The target is eL33, a protein of the large ribosomal subunit, from the TACK group of archaea. The site is mostly a surface of beta strands and neighbouring loops, where valines lie among charged and aromatic side chains.

Target sequence: MIRAPGLIISFRRGPRYQYNRQVLIKILDENIPRRSLVGARVEYVDKHGNRYVGRIVRVHGKGWNNVYRAIFYHGLPGQAINSRVVVIKK

The binder is a nanobody with three variable loops, CDR1, CDR2 and CDR3. Both chains are numbered sequentially, with no antibody numbering scheme.

Starting binder: DVQLVESGGGLVQPGGSLRLSCAASGRTSSIDLMGWFRQAPGKEREFVVAIYRGGVTIDAVSLEGRFTISRDNAKNTVYLQINSLRPEDTAVYYCASWLELTERTPPVPPGTAYWGQGTLVTVSS

Predicted complex (target, then binder):
């Protein structure tokens, strides 16, 4: 089981997704192998105590900057930018 | 159901330290995340830090690492160590807990935390 800290660095909007469900997450542990977190669960806690769950769906770009694309089951508040998350892979 | 009781708040001088405690009772075997929020007078409640049963933490980026969370799973208790206290740390500090989620659970709506009643920390200027 891998638990890695991450940071939400931006929102992405695509034609299929509602507001603020798709995000880029930078993994803060440089020792995590490239592509090892695809399929992992991601969790975010907002200022109101709401716990949001999502999934890492792919490596962003070539992956050398340790950034992944994630999709959350519910839209995140706009203040989620620059907030910490935890990524969990079994 | 989960009940949370905070303690350890009080009046402290700037630069001092304080240790808050939060004891959980009820369905404690189902709790996987516990943490702390705070609300200063006239301000919105803000997330401070949380810890998973396994010891991994999530902390608020803006708090400069002055807040350290620890967890005693045998006692179902989390602790918040607050160092280098400043007047702006004056707030009611709330304990929160979240039940374990499984992969078979449908997407969980936000807002499922259990809350304590809060403990007041006052940092005199």
């Amino acid at each position: 089981m891998i638990r890695a800290p991450g940071l939400i660095i931006s929102f992405r909007r695509g034609p299929r997704y509602q507001y603020n469900r798709q995000v880029l997450i930078k993994i803060l542990d440089e020792n995590i192998p490239r592509r090892s977190l695809v399929g992992a669960r991601v969790e975010y806690v907002d200022k109101h105590g709401n716990r949001y769950v999502g999934r890492i769906v792919r490596v962003h770009g070539k992956g050398w900057n340790n950034v992944y694309r994630a999709i959350f089951y519910h839209g995140l508040p706009g203040q989620a930018i620059n907030s910490r998350v935890v990524v969990i892979k079994k | 159901d989960v009940q949370l009781v905070e303690s350890g708040g009080g009046l402290v001088q700037p630069g001092g330290s304080l240790r808050l405690s939060c004891a959980a009772s009820g369905r404690t075997s189902s709790i996987d995340l516990m943490g702390w929020f705070r609300q200063a007078p006239g301000k919105e409640r803000e997330f401070v830090v949380a810890i998973y049963r396994g010891g991994v933490t999530i902390d608020a980026v803006s708090l400069e690492g002055r807040f350290t969370i620890s967890r005693d799973n045998a006692k179902n208790t989390v602790y918040l160590q607050i160092n280098s206290l400043r007047p702006e740390d004056t707030a009611v500090y709330y304990c929160a807990s979240w039940l374990e989620l499984t992969e078979r659970t449908p997407p969980v709506p936000p807002g499922t935390a259990y809350w304590g009643q809060g403990t007041l920390v006052t940092v005199s200027s």

Every structure and outcome here is computed, so all statements about binding are predictions and none is a measurement. Each variant carries mutations in the binder and is compared with the working design, the best so far, which at first is the starting nanobody.

Q: What happens with asparagine in place of Tyr52 and glutamate in place of Asp59, both in CDR2, and arginine in place of Ala113 in CDR3?

A: The variant scores below the working design and is set aside. Tyr52 normally hydrogen-bonds to the target's Glu43 and rests against its Val86 and Ile88, while the other two positions only graze the target. Asparagine may be too short to stand in, but no reliable complex is predicted to show this.

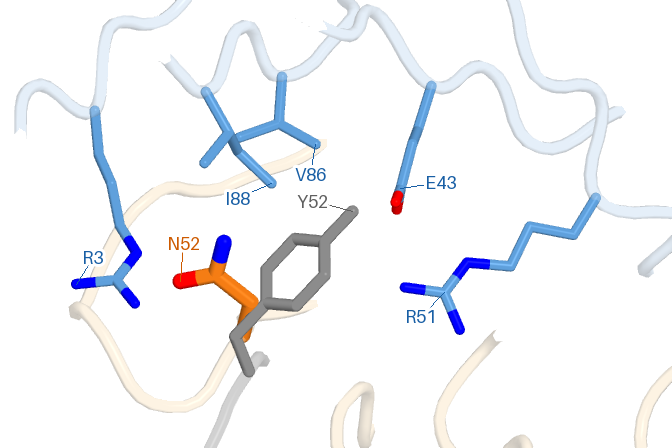
Asparagine in place of Tyr52, near the target's Glu43, Val86 and Ile88, with the old side chain gray, the new one orange and target residues blue. Here and below, any dashes link polar atoms that lie close in one sampled model; some don't hold up in repeat predictions, and the text doesn't count them.

Q: How does the binder fare with valine in place of Leu33 in CDR1, phenylalanine in place of Tyr52 and tyrosine in place of Pro107 in CDR3?

A: It scores far below the working design, with no dependable placement. Leu33 ordinarily lies against the target's Arg51, and Pro107 against its Tyr73. Phenylalanine lacks the hydroxyl to bond with the target's Glu43, though any of the three mutations could be responsible.

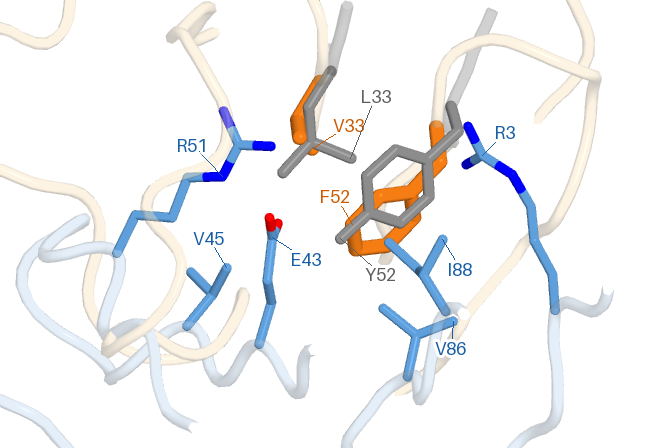
Phenylalanine in place of Tyr52 and valine in place of Leu33, overlaid on the earlier pose near the target's Glu43, Arg51 and Val86.

Q: What about arginine in place of Val56 in CDR2, glutamine in place of Asp59 and leucine in place of Ala113?

A: These are expected to reduce affinity sharply. Val56 sits against the target's Arg3 and Val86, so arginine there would bring like charges together. That explanation is tentative, since the mutations come as a set and the binder's position is uncertain.

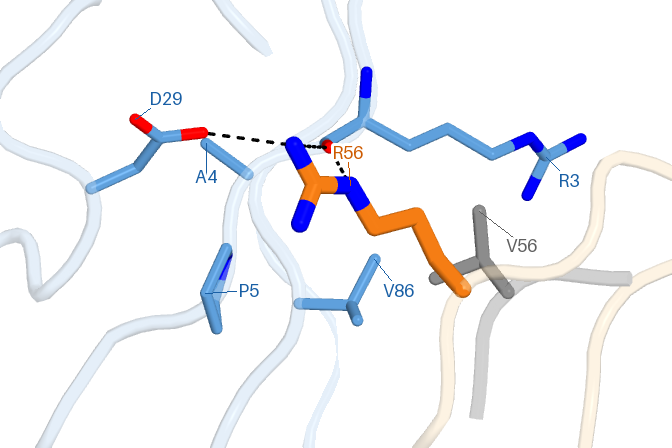
Arginine in place of Val56, near the target's Arg3 and Val86.

Q: Within CDR3, what follows from threonine in place of Trp98, serine in place of Glu103 and glutamate in place of Ala113?

A: The variant scores far below the working design and yields no trustworthy complex. Trp98 covers the target's Val45, Gly49 and Arg51 and hydrogen-bonds to that glycine's backbone. Threonine cannot span such a surface, making it a likelier cause than the two peripheral mutations.

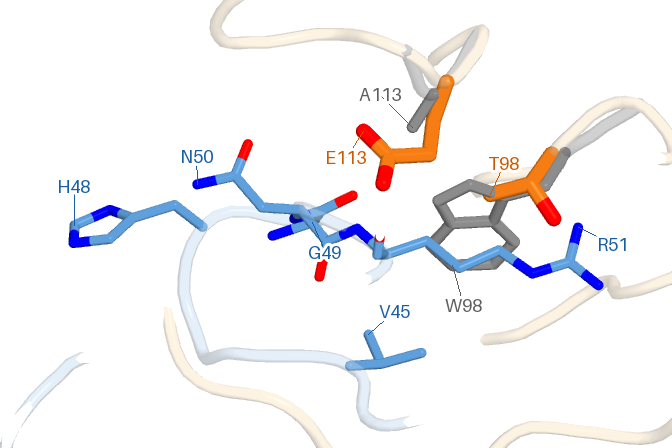
Threonine in place of Trp98 and glutamate in place of Ala113, overlaid on the earlier pose near the target's Val45, Gly49 and Arg51.

Q: What is the effect of arginine in place of Pro109 in CDR3?

A: It is expected to enhance affinity, and this variant becomes the working design. Both side chains merely brush the target's His74, so the contacts do not explain the gain. Removing proline's constraint may let the loop settle differently.

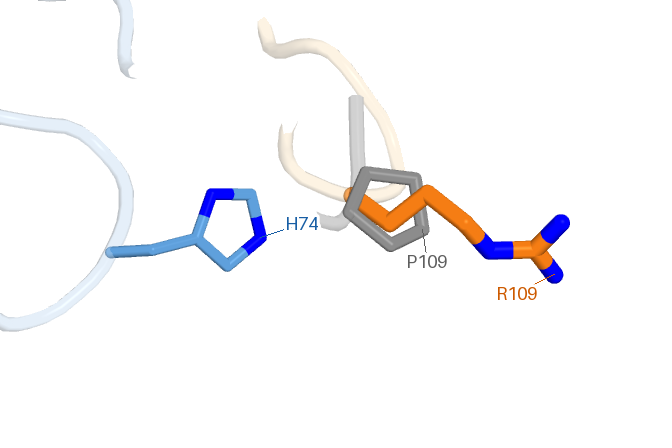
Arginine in place of Pro109, beside the target's His74.

Q: How do tyrosine in place of Asp32 in CDR1, alanine in place of Asp59 and valine in place of Thr105 in CDR3 compare?

A: Together they score far below the working design, and the docking is unresolved. Asp32 supplies a salt bridge to the target's Arg51 that neutral tyrosine cannot make. Asp59 and Thr105 have little or no contact, so the lost charge pair is the leading suspect.

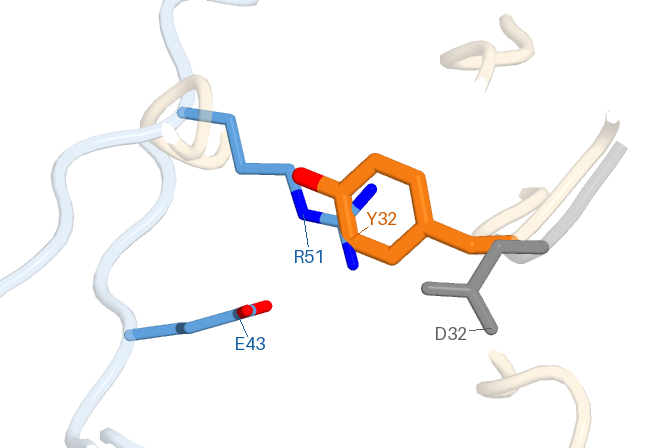
Tyrosine in place of Asp32, overlaid on the earlier pose near the target's Glu43 and Arg51.

Q: What comes of asparagine in place of Asp32, isoleucine in place of Leu33 and proline in place of Gly111 in CDR3?

A: This combination is expected to reduce affinity and is not kept. Ile33 still meets the target's Arg51, and Pro111 preserves the backbone hydrogen bond to it while adding packing. However, Asn32 loses the salt bridge, the binder's Tyr52 loses its bond to the target's Glu43, and Pro107 leaves the target's Tyr73. New backbone bonds to the target's Arg3 and Gly49 apparently fail to compensate.

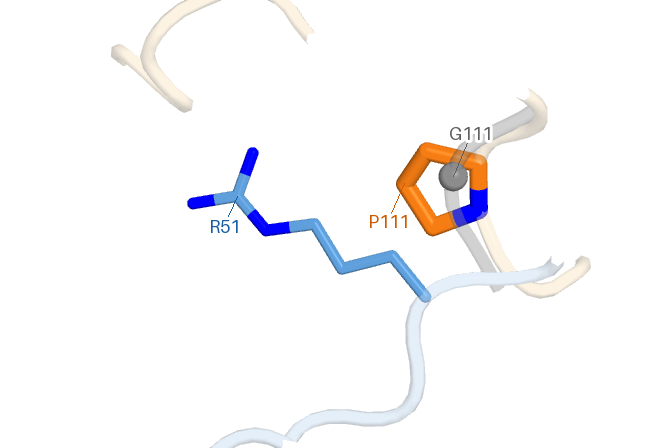
Proline in place of Gly111, beside the target's Arg51.

Q: What happens with leucine in place of Ile58 in CDR2, proline in place of Glu103 and lysine in place of Pro107?

A: The variant scores above the working design and replaces it. Ile58 touches the target's Arg84 and Val86, whereas Leu58 also reaches Val45 and Val85, suggesting a better fit to this largely nonpolar patch. Pro103 gives up a salt bridge to the target's Lys90. Lys107 stays against the target's Tyr73 and joins Pro106 and Arg109 in backbone hydrogen bonding to its His74, while Pro106 also meets its Val53. No single mutation can be credited.

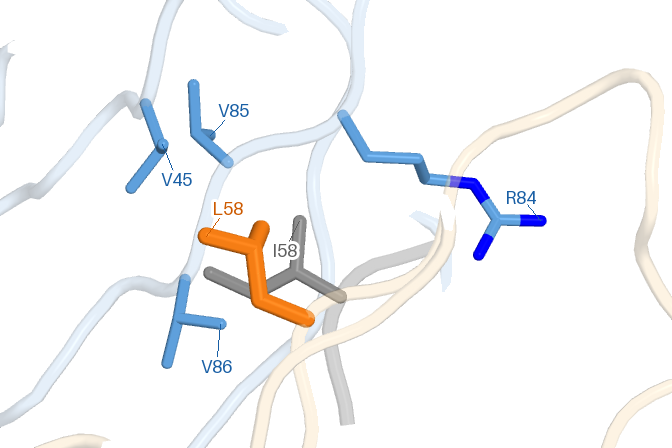
Leucine in place of Ile58, among the target's Val45, Arg84, Val85 and Val86.

Q: How does methionine in place of Val108 in CDR3 compare?

A: It scores level with the working design, which keeps its valine. Val108 only skims the target's His74, while the longer methionine lies against its Tyr73. In a seemingly even trade, Lys107 loses that tyrosine and Pro106 loses its hold on the target's Val53 and His74.

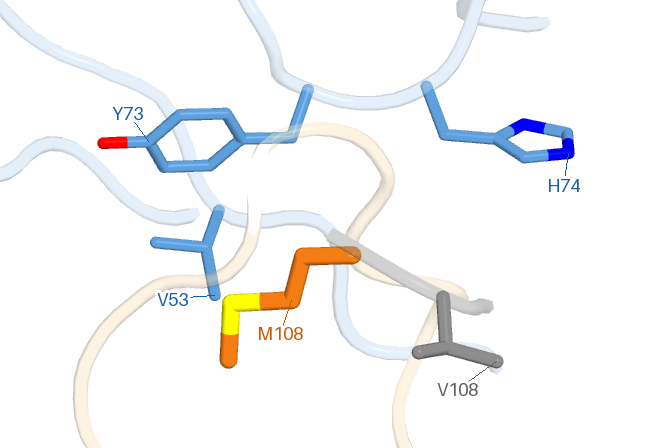
Methionine in place of Val108, near the target's Val53, Tyr73 and His74.

Q: What about leucine in place of Gly54 in CDR2, with aspartate in place of Leu99 and methionine in place of Val108 in CDR3?

A: Predicted affinity is about unchanged, and none is adopted. Where glycine hardly reaches the target's Arg3, Leu54 leans on it and forms a backbone hydrogen bond. Asp99 retains leucine's bond to the target's Arg51, which uses the main chain and so needs no particular side chain. Met108 here only grazes the target's His74.

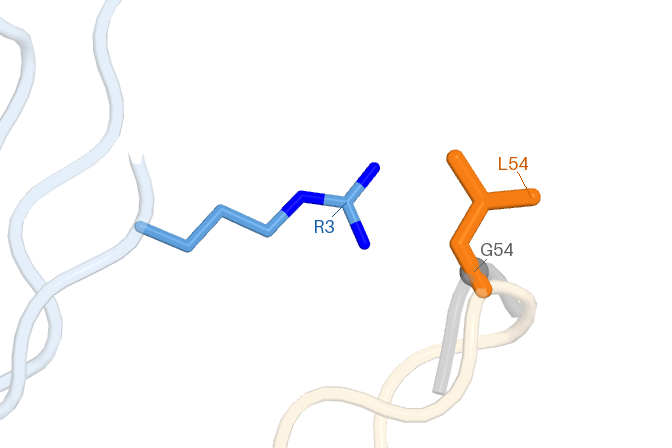
Leucine in place of Gly54, beside the target's Arg3.

Q: What follows from aspartate in place of Leu33, asparagine in place of Tyr52 and tyrosine in place of Val108?

A: The result scores far below the working design, without a credible binding mode. Leu33 normally presses against the target's Arg51, and the binder's Tyr52 against its Glu43 and Val86. Shorter, polar replacements probably strip away that packing, even though aspartate might seem a good partner for arginine.

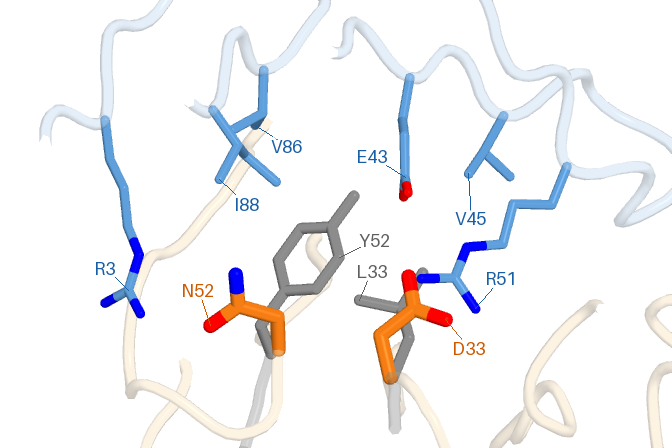
Asparagine in place of Tyr52 and aspartate in place of Leu33, overlaid on the earlier pose near the target's Glu43, Arg51 and Val86.

Q: What does phenylalanine in place of Leu58 do?

A: It is expected to reduce affinity, so leucine stays. The ring keeps contact with the target's Val86 but loses Val45, Arg84 and Val85. Although the binder's Asp59 gains a salt bridge to that arginine, a flat, bulky side chain seems to fit the patch less well.

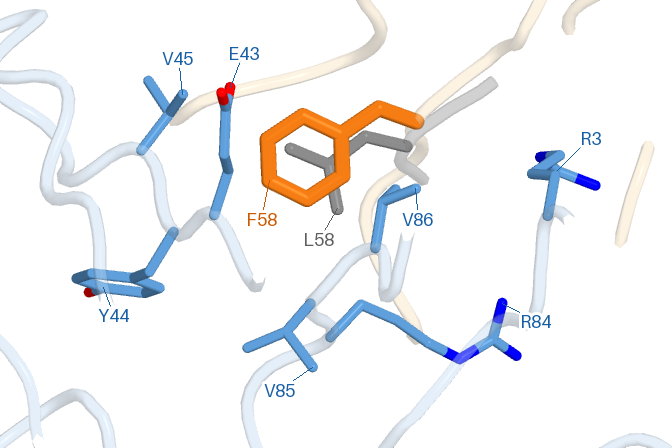
Phenylalanine in place of Leu58, near the target's Val45, Arg84, Val85 and Val86.

Q: And glycine in place of Leu58?

A: This variant scores far below the working design and cannot be placed reliably. Glycine has no side chain to cover the target's valines and may also loosen the binder's backbone. Taken with phenylalanine, it suggests that the position needs a medium-sized aliphatic residue.

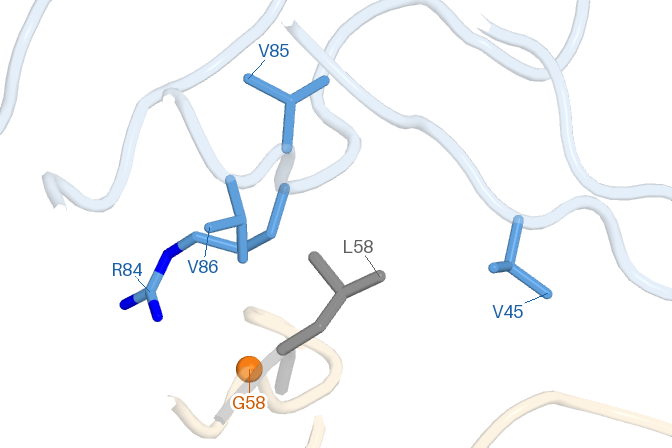
Glycine in place of Leu58, overlaid on the earlier pose near the target's Val45, Arg84, Val85 and Val86.

Q: What is the effect of isoleucine in place of Thr112 in CDR3?

A: The two versions score about the same, and threonine is retained. Either residue makes only glancing contact with the target's Gly49 and Asn50, so the extra hydrophobic surface probably has little to bury itself against.

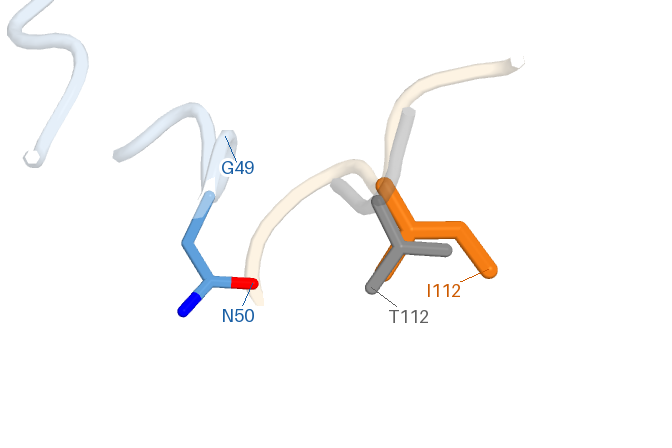
Isoleucine in place of Thr112, near the target's Gly49 and Asn50.

Q: How does the binder fare with tyrosine in place of Asp32, histidine in place of Tyr52 and tyrosine in place of Thr57 in CDR2?

A: A large reduction in affinity is expected. His52 still hydrogen-bonds to the target's Glu43 but exchanges Val86 for Ile88. Tyr32 also bonds to that glutamate and lies against the target's Arg51 without a salt bridge, while Tyr57 engages its Arg3. The binder shifts, pulling Leu33 and Leu101 off the target's Arg51 and Pro106 off its Val53. The new contacts seem to come at the expense of the established fit.

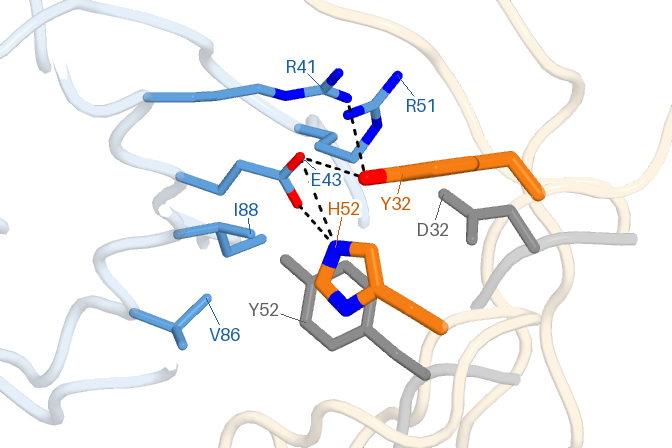
Histidine in place of Tyr52 and tyrosine in place of Asp32, near the target's Glu43, Arg51, Val86 and Ile88.

Q: What comes of phenylalanine in place of Leu33, asparagine in place of Asp59 and arginine in place of Leu99?

A: The variant scores far below the working design, and its placement is doubtful. Leu33 and the backbone of Leu99 both normally engage the target's Arg51. A larger ring could crowd that arginine and a new positive charge could repel it, but neither effect is isolated.

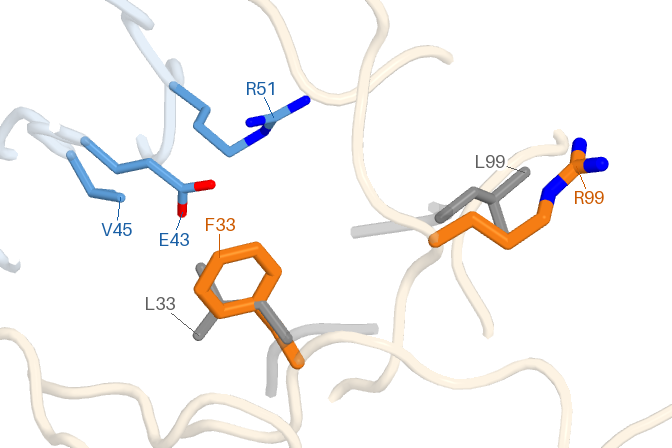
Phenylalanine in place of Leu33 and arginine in place of Leu99, near the target's Glu43, Val45 and Arg51.

Q: What happens with leucine in place of Gly54, glycine in place of Pro106 in CDR3 and methionine in place of Val108?

A: The trio is expected to enhance affinity and gives the new working design. Leu54 touches the target's Met1 and forms a backbone hydrogen bond with its Arg3. Gly106 surrenders proline's grip on the target's Val53, Tyr73 and His74, and Lys107 and Arg109 lose their bonds to that histidine. Instead, Met108 takes over from Lys107 against the target's Tyr73 and pairs with its backbone, while Leu101 gains the target's Val53 and a backbone bond to its Arg41. The gain comes despite Asp32 now lying near the target's like-charged Glu43. Since Leu54 and Met108 brought no benefit earlier, glycine's flexibility may be what lets CDR3 rearrange, though it is never tested alone.

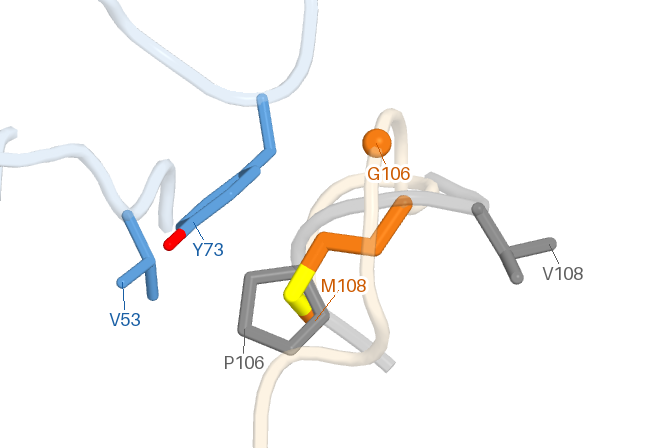
Glycine in place of Pro106 and methionine in place of Val108, near the target's Val53 and Tyr73, with the old binder overlaid on the new pose.

Q: What does alanine in place of Tyr52 do?

A: It scores far below the working design and leaves no convincing complex. A methyl group can neither hydrogen-bond to the target's Glu43 nor cover its Val86. Because this mutation stands alone, it supports the importance of the tyrosine that the combined variants only suggest.

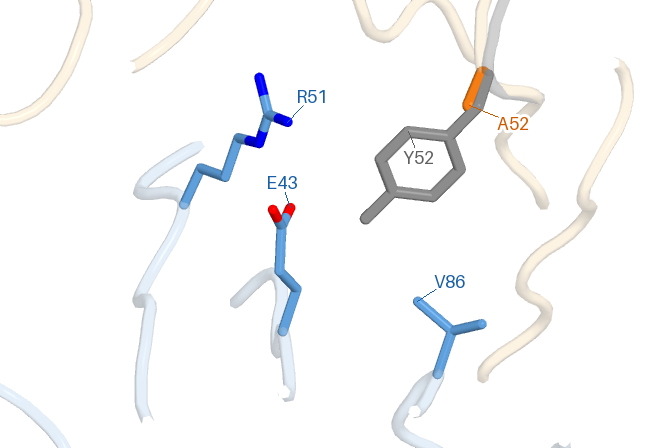
Alanine in place of Tyr52, overlaid on the earlier pose near the target's Glu43, Arg51 and Val86.

The best design overall carries Leu54, Leu58, Pro103, Gly106, Lys107, Met108 and Arg109. It scores far above the starting nanobody, and its interface is predicted with confidence.

Final binder: DVQLVESGGGLVQPGGSLRLSCAASGRTSSIDLMGWFRQAPGKEREFVVAIYRLGVTLDAVSLEGRFTISRDNAKNTVYLQINSLRPEDTAVYYCASWLELTPRTGKMRPGTAYWGQGTLVTVSS

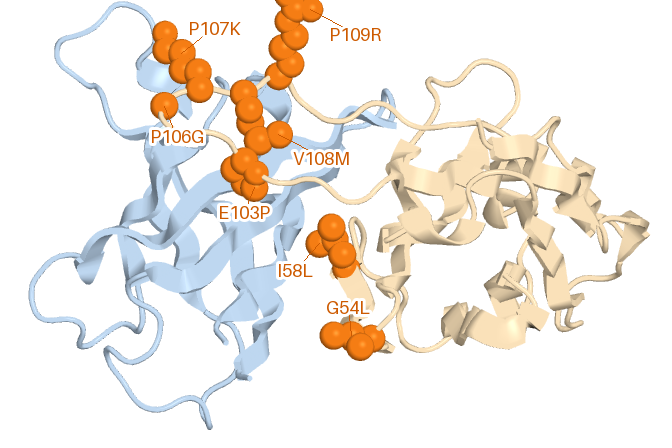
The whole final complex, with the target pale blue, the binder pale orange and side chains that differ from the start as orange spheres.

For this target, the predictions most clearly favor two CDR2 residues: tyrosine at 52, to bond with the target's Glu43 and cover its Val86, and a medium aliphatic side chain such as leucine at 58, to meet its Val45, Arg84 and Val85. With less direct evidence, they favor surrounding the target's Arg51 with an acidic Asp32, nonpolar Leu33 and Leu101, a broad Trp98 ring and backbone bonds from positions 99 and 111. The framework adds aromatic packing from Phe37, Phe47 and Trp115, and a salt bridge from Glu44 to the target's Lys47.

CDR3 has more room for change. The favored combination has glycine at 106 and arginine at 109, with Pro103 and Met108 against the target's Tyr73. The predictions argue against shrinking Tyr52 or Trp98, putting glycine or phenylalanine at 58, and, more tentatively, neutralizing Asp32 or placing arginine beside the target's Arg3 or Arg51.